# Nanobody substitutions against a Sel1 repeat family protein

The surface that this nanobody covers is helical, a mix of hydrophobic and acidic side chains on a Sel1 repeat family protein from Burkholderiaceae. All structures and binding effects here are a model's predictions, with no experiment behind them.

Target sequence: MSKYFLEGREVPETDAASAWFAHAASSGIEISRAIDIWEDAATLEGDNSRLAVGEAGIRIEFTTKK

Starting nanobody (VHH): QVKLQQSGGGLVQPGGSLRLSCAASESIDGDYFWGWYRQAPGNQRELVATILHRGLKFYADSVKGRFTISRDNAKNTVYLQMNNLEPGDTAVYYCNLQIRNPRGTWDEYWGQGTQVTVSS

The two are predicted to dock like this:
């Protein structure tokens, strides 16, 4: 299960998501685009999307299960 | 083909409450989200509230704690409960539905708008 950090503090996913969507709204990013970025940032292949959510102070740390 | 029908709205005194409804003409399959927007004369349309597919809700700062978005998936309907209304909430309110299509992009649908007027 992934961990979510907001400004360096671990938070529930829902708090991180809320901060992202608030940032997106204030930055003029359409909600559909913000959803696409959020979903992509949660994948291992989503490096560019993680940079975008990083502008809102969000870091996602993955937990890989074997 | 999907059509959105809004209801509710009207004239209310400051401090009052209204509940807006918006129903889709058919069941919605797959990923989708609802939003409420408003537009006062001379202003750009602004996002008021949204409820995402997984149920996450968020609100514009100006309405937090006073407005609540909710949905009834069985009725293909979204609601906006508006409490403690202020004159600054006067606007035409629009519901918005976006549905993820098979290409992975979003089809967007708008309701017809309903007037909310907060005045003594």
């Amino acid at each position: 299960m992934s961990k979510y950090f907001l400004e360096g503090r671990e938070v529930p996913e829902t708090d991180a998501a809320s901060a992202w969507f608030a940032h997106a709204a204030s930055s003029g990013i359409e909600i559909s685009r913000a959803i696409d970025i959020w979903e992509d940032a949660a994948t291992l292949e989503g490096d560019n999307s993680r940079l975008a959510v990083g502008e809102a102070g969000i870091r996602i740390e993955f937990t890989t299960k074997k | 083909q999907v059509k959105l029908q809004q209801s509710g709205g009207g004239l209310v005194q400051p401090g009052g409450s209204l509940r807006l409804s918006c129903a889709a003409s058919e069941s919605i399959d797959g990923d989708y989200f609802w939003g409420w927007y408003r537009q006062a004369p001379g202003n750009q349309r602004e996002l008021v509230a949204t409820i995402l597919h997984r149920g996450l809700k968020f609100y514009a700062d100006s309405v937090k704690g006073r407005f609540t978005i909710s949905r009834d998936n069985a009725k293909n309907t979204v609601y906006l409960q508006m409490n403690n209304l202020e004159p600054g909430d006067t606007a035409v309110y629009y519901c918005n539905l976006q549905i993820r299509n098979p290409r992975g992009t979003w089809d967007e649908y708008w309701g017809q708008g309903t007037q909310v007027t907060v005045s003594s």

Residues are numbered sequentially along each chain, without an antibody numbering scheme. At the start, the binder's F33, L47, L52, L56, F58 and W106 together cover the target's A17, F21, I31, S32 and I35, while its R54 and R100 pair with acidic residues. Each mutant changes the binder and is compared with the parent sequence, the best design up to that point.

## R54->D

Problem: R54 in CDR2 forms a salt bridge with the target's E13. What happens when its charge is reversed?

Solution: Predicted affinity is about the same, and the parent sequence stays. D54 makes no steady contact with the target, so this salt bridge seems to contribute little in the starting design.

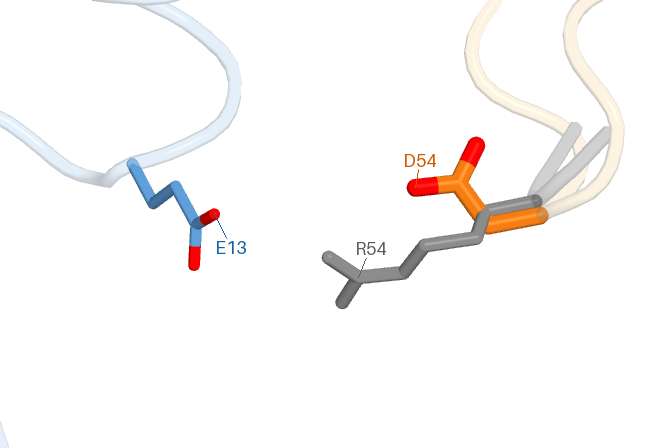
R54->D beside the target's E13, with the old side chain in gray, the new one in orange and target residues in blue. The close-ups each come from a single predicted structure, whose polar contacts are dashed; the text follows the consensus of the predictions, so the two can differ.

## K57->L

Problem: K57 in CDR2 has no lasting contact with the target. Does leucine here make a difference?

Solution: The mutant is a better predicted binder and becomes the parent sequence. L57 only grazes the target's S18 and F21, but its neighbors gain contacts: L56 with the target's E13, and F58 with A22. The benefit may come from how this stretch of the binder settles, more than from the leucine's own packing.

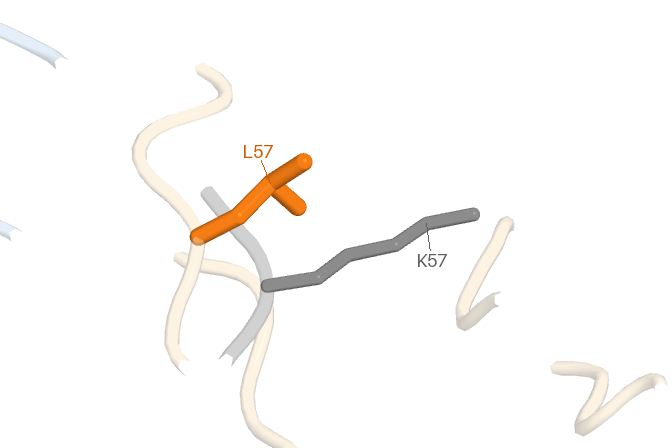
K57->L, with no target residue close enough to be drawn.

## T50->S

Problem: T50 in CDR2 lightly touches the target's I31. How does serine, which lacks threonine's methyl group, compare?

Solution: It ranks far worse and is set aside. The model cannot place this mutant on the target with confidence. The methyl may fill space beside I31 or support nearby binder side chains, though so light a contact does not explain so large an effect.

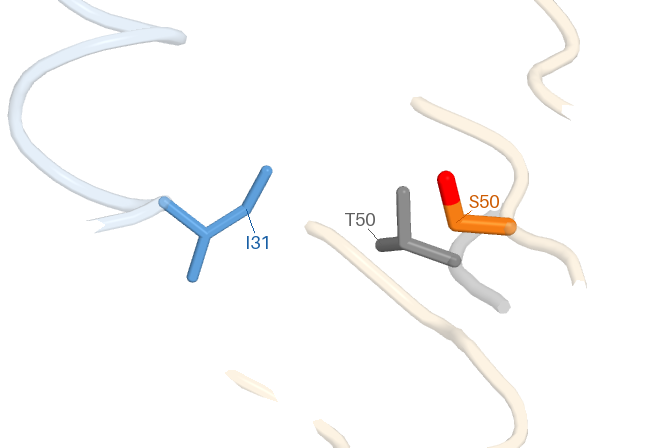
T50->S with the target's I31.

## F58->Y

Problem: F58 in CDR2 rests against the target's F21 and A22. What does adding a hydroxyl to the ring do?

Solution: Predicted affinity increases, and Y58 joins L57 in the parent sequence. The tyrosine keeps both contacts and also reaches the target's A25, while the backbone of the binder's L57 gains a hydrogen bond to S18. A slightly closer fit along this helix is a plausible reason, which need not depend on the hydroxyl itself.

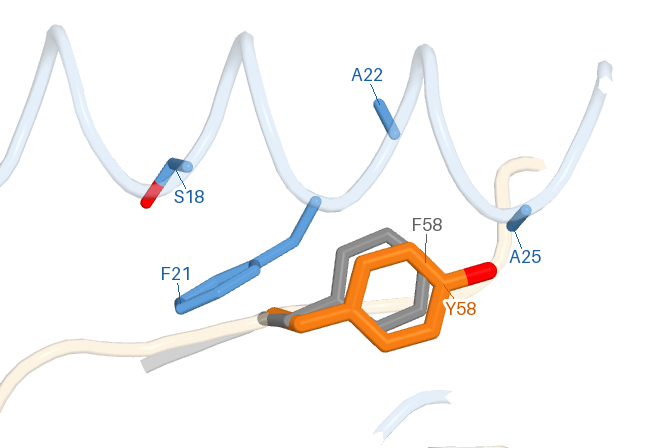
F58->Y with the target's S18, F21, A22 and A25.

## D29->T

Problem: D29 in CDR1 makes no steady contact with the target. Does exchanging its charge for a neutral threonine matter?

Solution: The ranking hardly moves, so D29 stays. T29 has no regular partner on the target either, which probably explains the indifference.

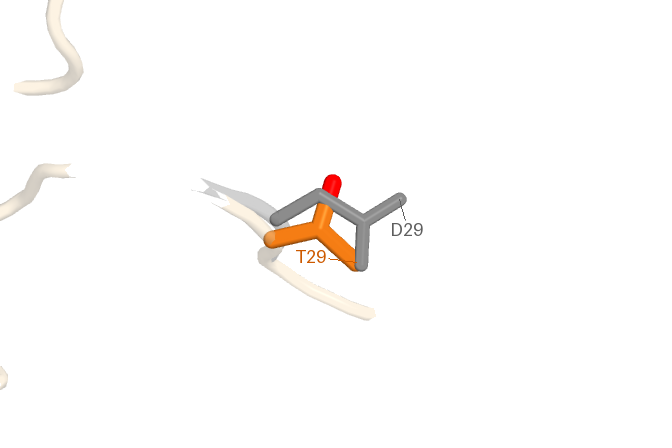
D29->T, with no target residue near enough to be shown.

## L52->D

Problem: L52 in CDR2 lies against the target's F21 and I35. How does aspartate, similar in shape but charged, fare?

Solution: This mutant is predicted to bind much more weakly and is dropped. No reliable binding arrangement emerges. A carboxylate is costly to strip of water and bury against hydrophobic side chains, and the target's nearby E39 may repel it as well.

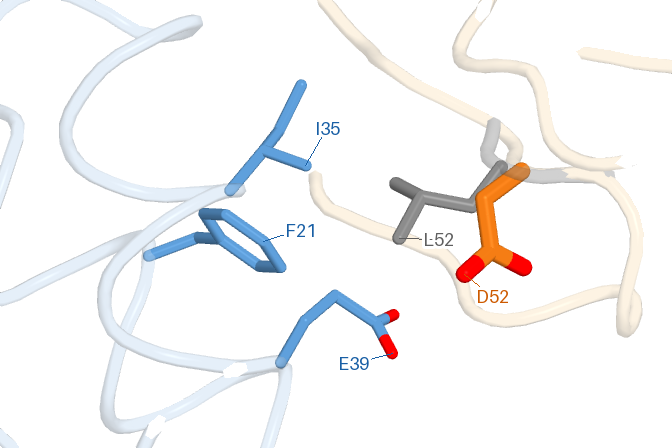
L52->D with the target's F21, I35 and E39.

## Y58->D

Problem: Y58 covers the target's F21, A22 and A25. What follows from replacing its ring with a short acidic side chain?

Solution: Predicted affinity decreases sharply, and Y58 is retained. The mutant's position on the target is uncertain. Aspartate probably gives up the ring's broad packing while bringing charge to a nonpolar patch.

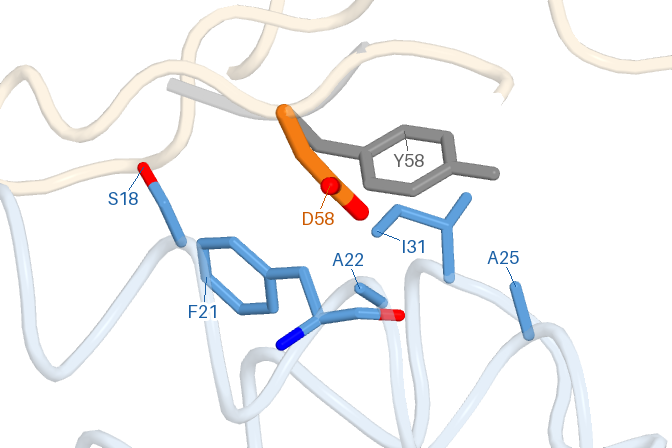
Y58->D laid onto the parent's pose, with the target's S18, F21, A22, A25 and I31.

## Y58->W

Problem: Y58 presents a single ring to the target's F21, A22 and A25. How does tryptophan's double ring compare?

Solution: Tryptophan makes a much poorer predicted binder, leaving the parent sequence unchanged. The model finds no convincing placement for it. Being aromatic is apparently not enough, and the wider indole may not fit against the helix.

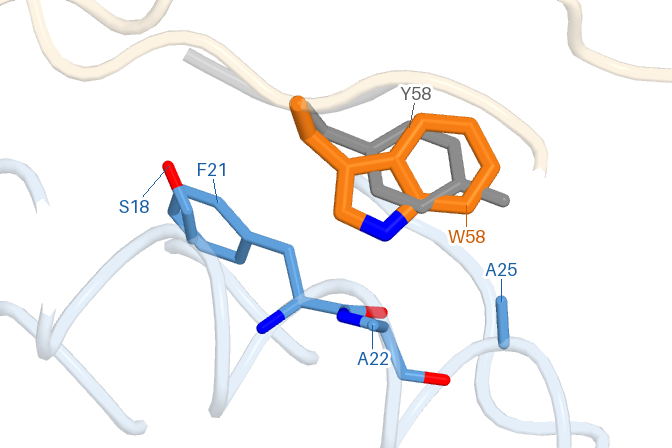
Y58->W laid onto the parent's pose, with the target's S18, F21, A22 and A25.

## L56->G

Problem: L56 in CDR2 nestles against the target's E13, T14 and A17. What is the effect of removing its side chain?

Solution: The substitution is predicted to diminish binding greatly and is not kept. The complex cannot be modelled with confidence. Glycine probably leaves this part of the helix uncovered, and its flexible backbone may also loosen the loop.

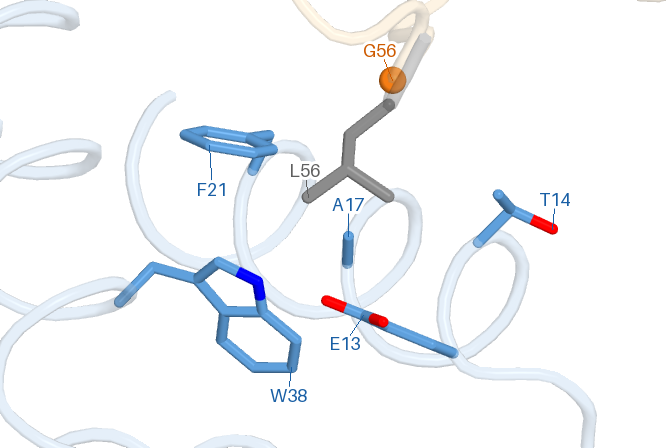
L56->G with the target's E13, T14, A17, F21 and W38.

## L52->T

Problem: L52 contacts the target's F21 and I35. What does a smaller, uncharged, branched threonine do here?

Solution: It is predicted to boost binding greatly, and T52 enters the parent sequence alongside L57 and Y58. The threonine touches only I35, while the binder's L56 takes up contact with F21.

The charges around the target's E39 also rearrange. The binder's R54 gains a salt bridge to it, R100 loses one, and the binder's like-charged D31 is no longer close by. A smaller side chain may let the loop seat better, without the buried charge that aspartate would bring.

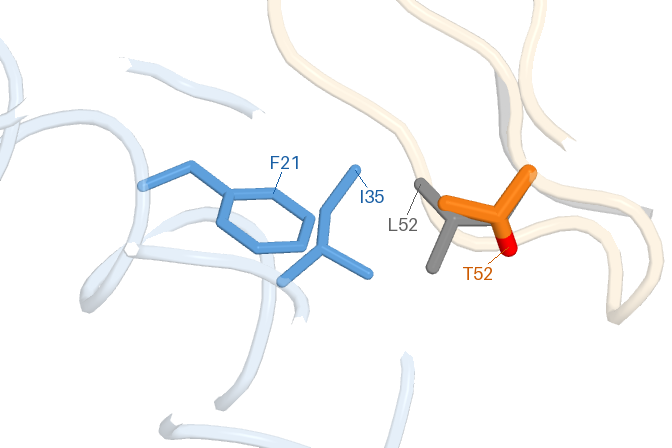
L52->T with the target's F21 and I35.

## Y58->V

Problem: Y58 still spans the target's F21, A22 and A25. How does a compact hydrophobic valine perform?

Solution: The mutant ranks far worse, so tyrosine stays. The modelled binder shifts, placing V58 against the target's A17, S18 and F21. The binder's L47 and T50 both lose the target's I31, and its L56 loses F21.

New contacts appear, from the binder's R54 to E39, its L57 backbone to T14 and its K64 to D15, but they evidently do not compensate. Valine seems too short to hold the arrangement that the ring supports.

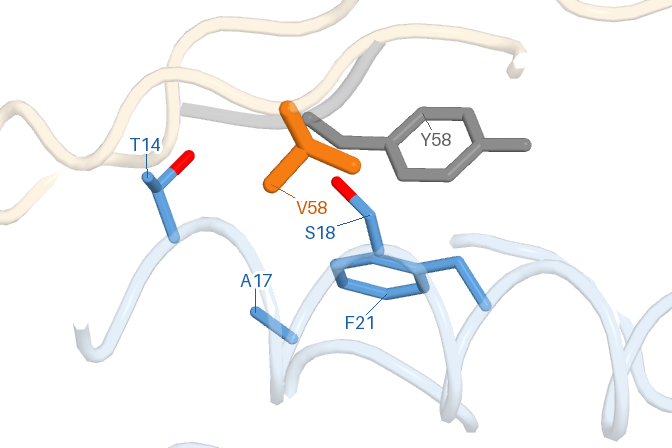
Y58->V with the old binder laid onto the new pose, showing the target's T14, A17, S18 and F21.

## L56->R

Problem: L56 now touches the target's E13, T14, A17 and F21. With a glutamate among those neighbors, how does arginine fare?

Solution: Predicted affinity decreases steeply, and L56 remains. No dependable model of the complex results. Together with the glycine mutant, this suggests that the site needs a snug nonpolar side chain, and that a nearby acid is not enough to accommodate a long, charged one.

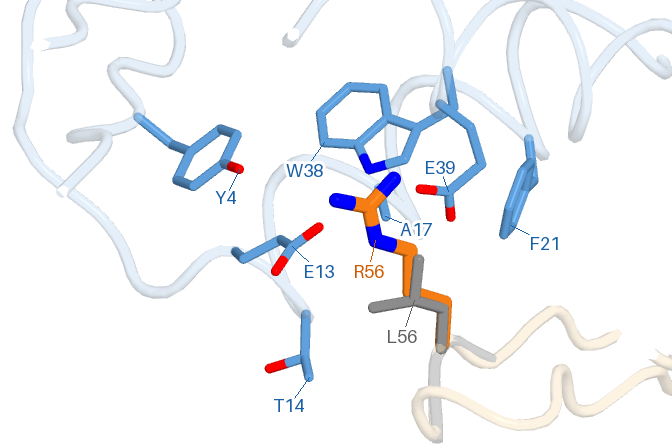
L56->R laid onto the parent's pose, with the target's Y4, E13, T14, A17, F21, W38 and E39.

## Y58->F

Problem: Y58 sits on the target's F21, A22 and A25. What does a return to phenylalanine do now that T52 is present?

Solution: The two rank about equally, and the parent sequence keeps Y58. F58 contacts the same residues, now including A25. Tyrosine's earlier advantage therefore appears to depend on the rest of the binder, and the six-membered ring matters more than its hydroxyl.

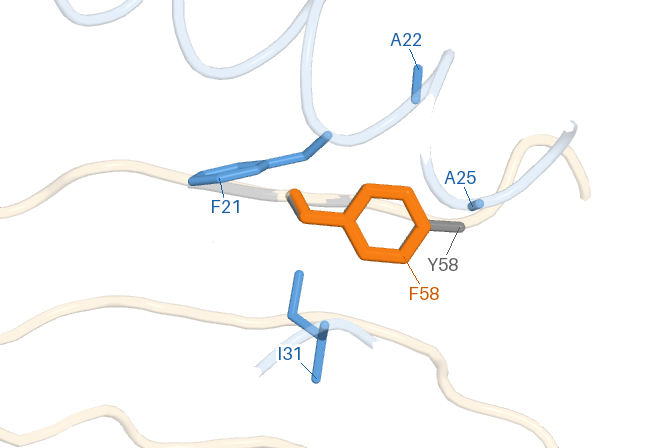
Y58->F with the target's F21, A22, A25 and I31.

## R100->K

Problem: R100 in CDR3 forms a salt bridge with the target's D36. How does lysine compare?

Solution: Predicted binding is essentially unchanged, and R100 stays. K100 makes the same salt bridge, suggesting that either long, positive side chain can serve.

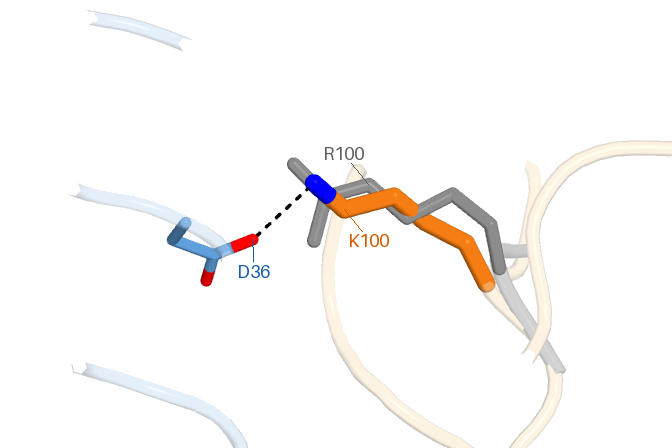
R100->K with the target's D36.

## T50->S with T52 and Y58 present

Problem: In the current parent sequence, T50 packs against the target's I31. What does serine do in this setting?

Solution: The mutant is a poorer predicted binder and is not carried forward, though the loss is milder than before. S50 only brushes I31. Both serine mutants fit the idea that threonine's methyl helps fill this part of the interface.

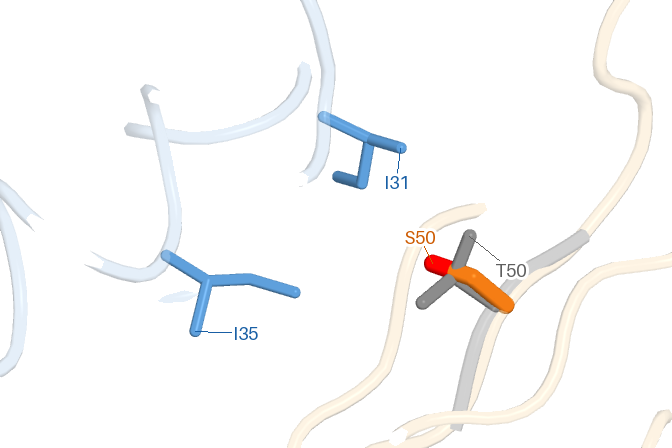
T50->S with the target's I31 and I35.

## R54->Y

Problem: R54 now forms salt bridges with the target's E13 and E39. What happens with a neutral aromatic residue here?

Solution: The mutant is predicted to bind far more weakly, so R54 is kept. Its placement on the target is unresolved. Since aspartate was tolerated in the starting design, positive charge is not always required here. Arginine may matter more now that it also reaches E39, or the bulky ring may not fit; these mutants cannot separate the two explanations.

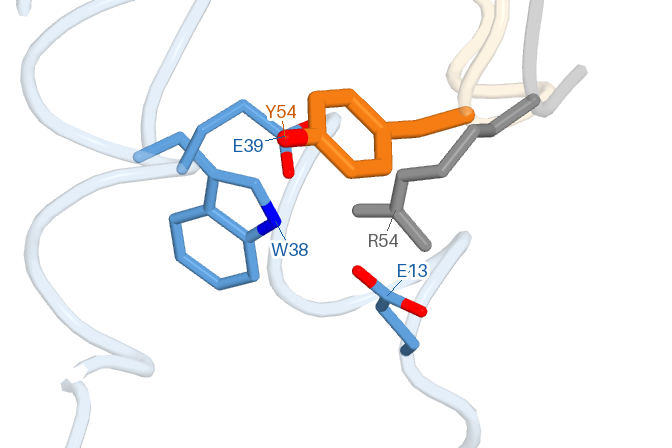
R54->Y laid onto the parent's pose, with the target's E13, W38 and E39.

## The resulting design

The best design overall carries K57->L, F58->Y and L52->T. It ranks far better than the starting nanobody, and its interface is predicted with confidence.

Final sequence: QVKLQQSGGGLVQPGGSLRLSCAASESIDGDYFWGWYRQAPGNQRELVATITHRGLLYYADSVKGRFTISRDNAKNTVYLQMNNLEPGDTAVYYCNLQIRNPRGTWDEYWGQGTQVTVSS

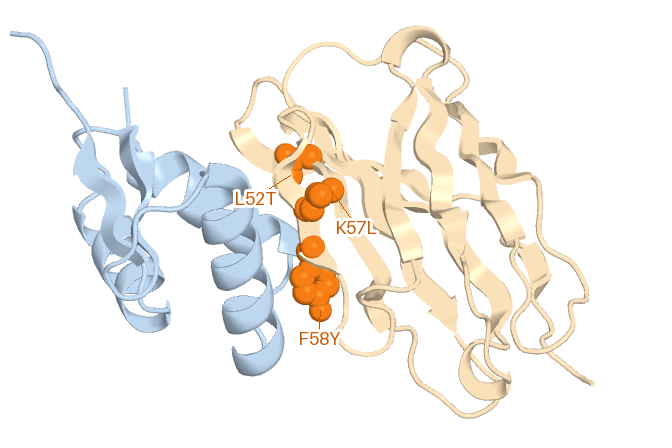
The whole final complex, with the target in pale blue, the binder in pale orange and the side chains that differ from the start as orange spheres.

## What this target wants from a binder

The predictions favor closely fitted, uncharged side chains from CDR2 over the target's hydrophobic surface. Binder position 58 suits tyrosine or phenylalanine, lying across the target's F21, A22 and A25. Position 56 suits leucine, against E13, T14, A17 and F21. Threonine is favored at 50, beside I31, and at 52, beside I35. Leucine is preferred to lysine at 57, where the backbone hydrogen-bonds to the target's S18.

At the acidic edge, the predictions support arginine at binder position 54, facing E13 and E39, and arginine or lysine at 100, facing D36. The binder's F33, L47 and W106 complete the cover over the target's I31, S32 and I35, with W106 also hydrogen-bonding to D36, but no mutant tests them.

The predictions argue against charge at 52, 56 or 58, as tested with aspartate or arginine. They also disfavor trimming 50 to serine or 56 to glycine, placing tyrosine at 54, and replacing the ring at 58 with the smaller valine or the larger tryptophan.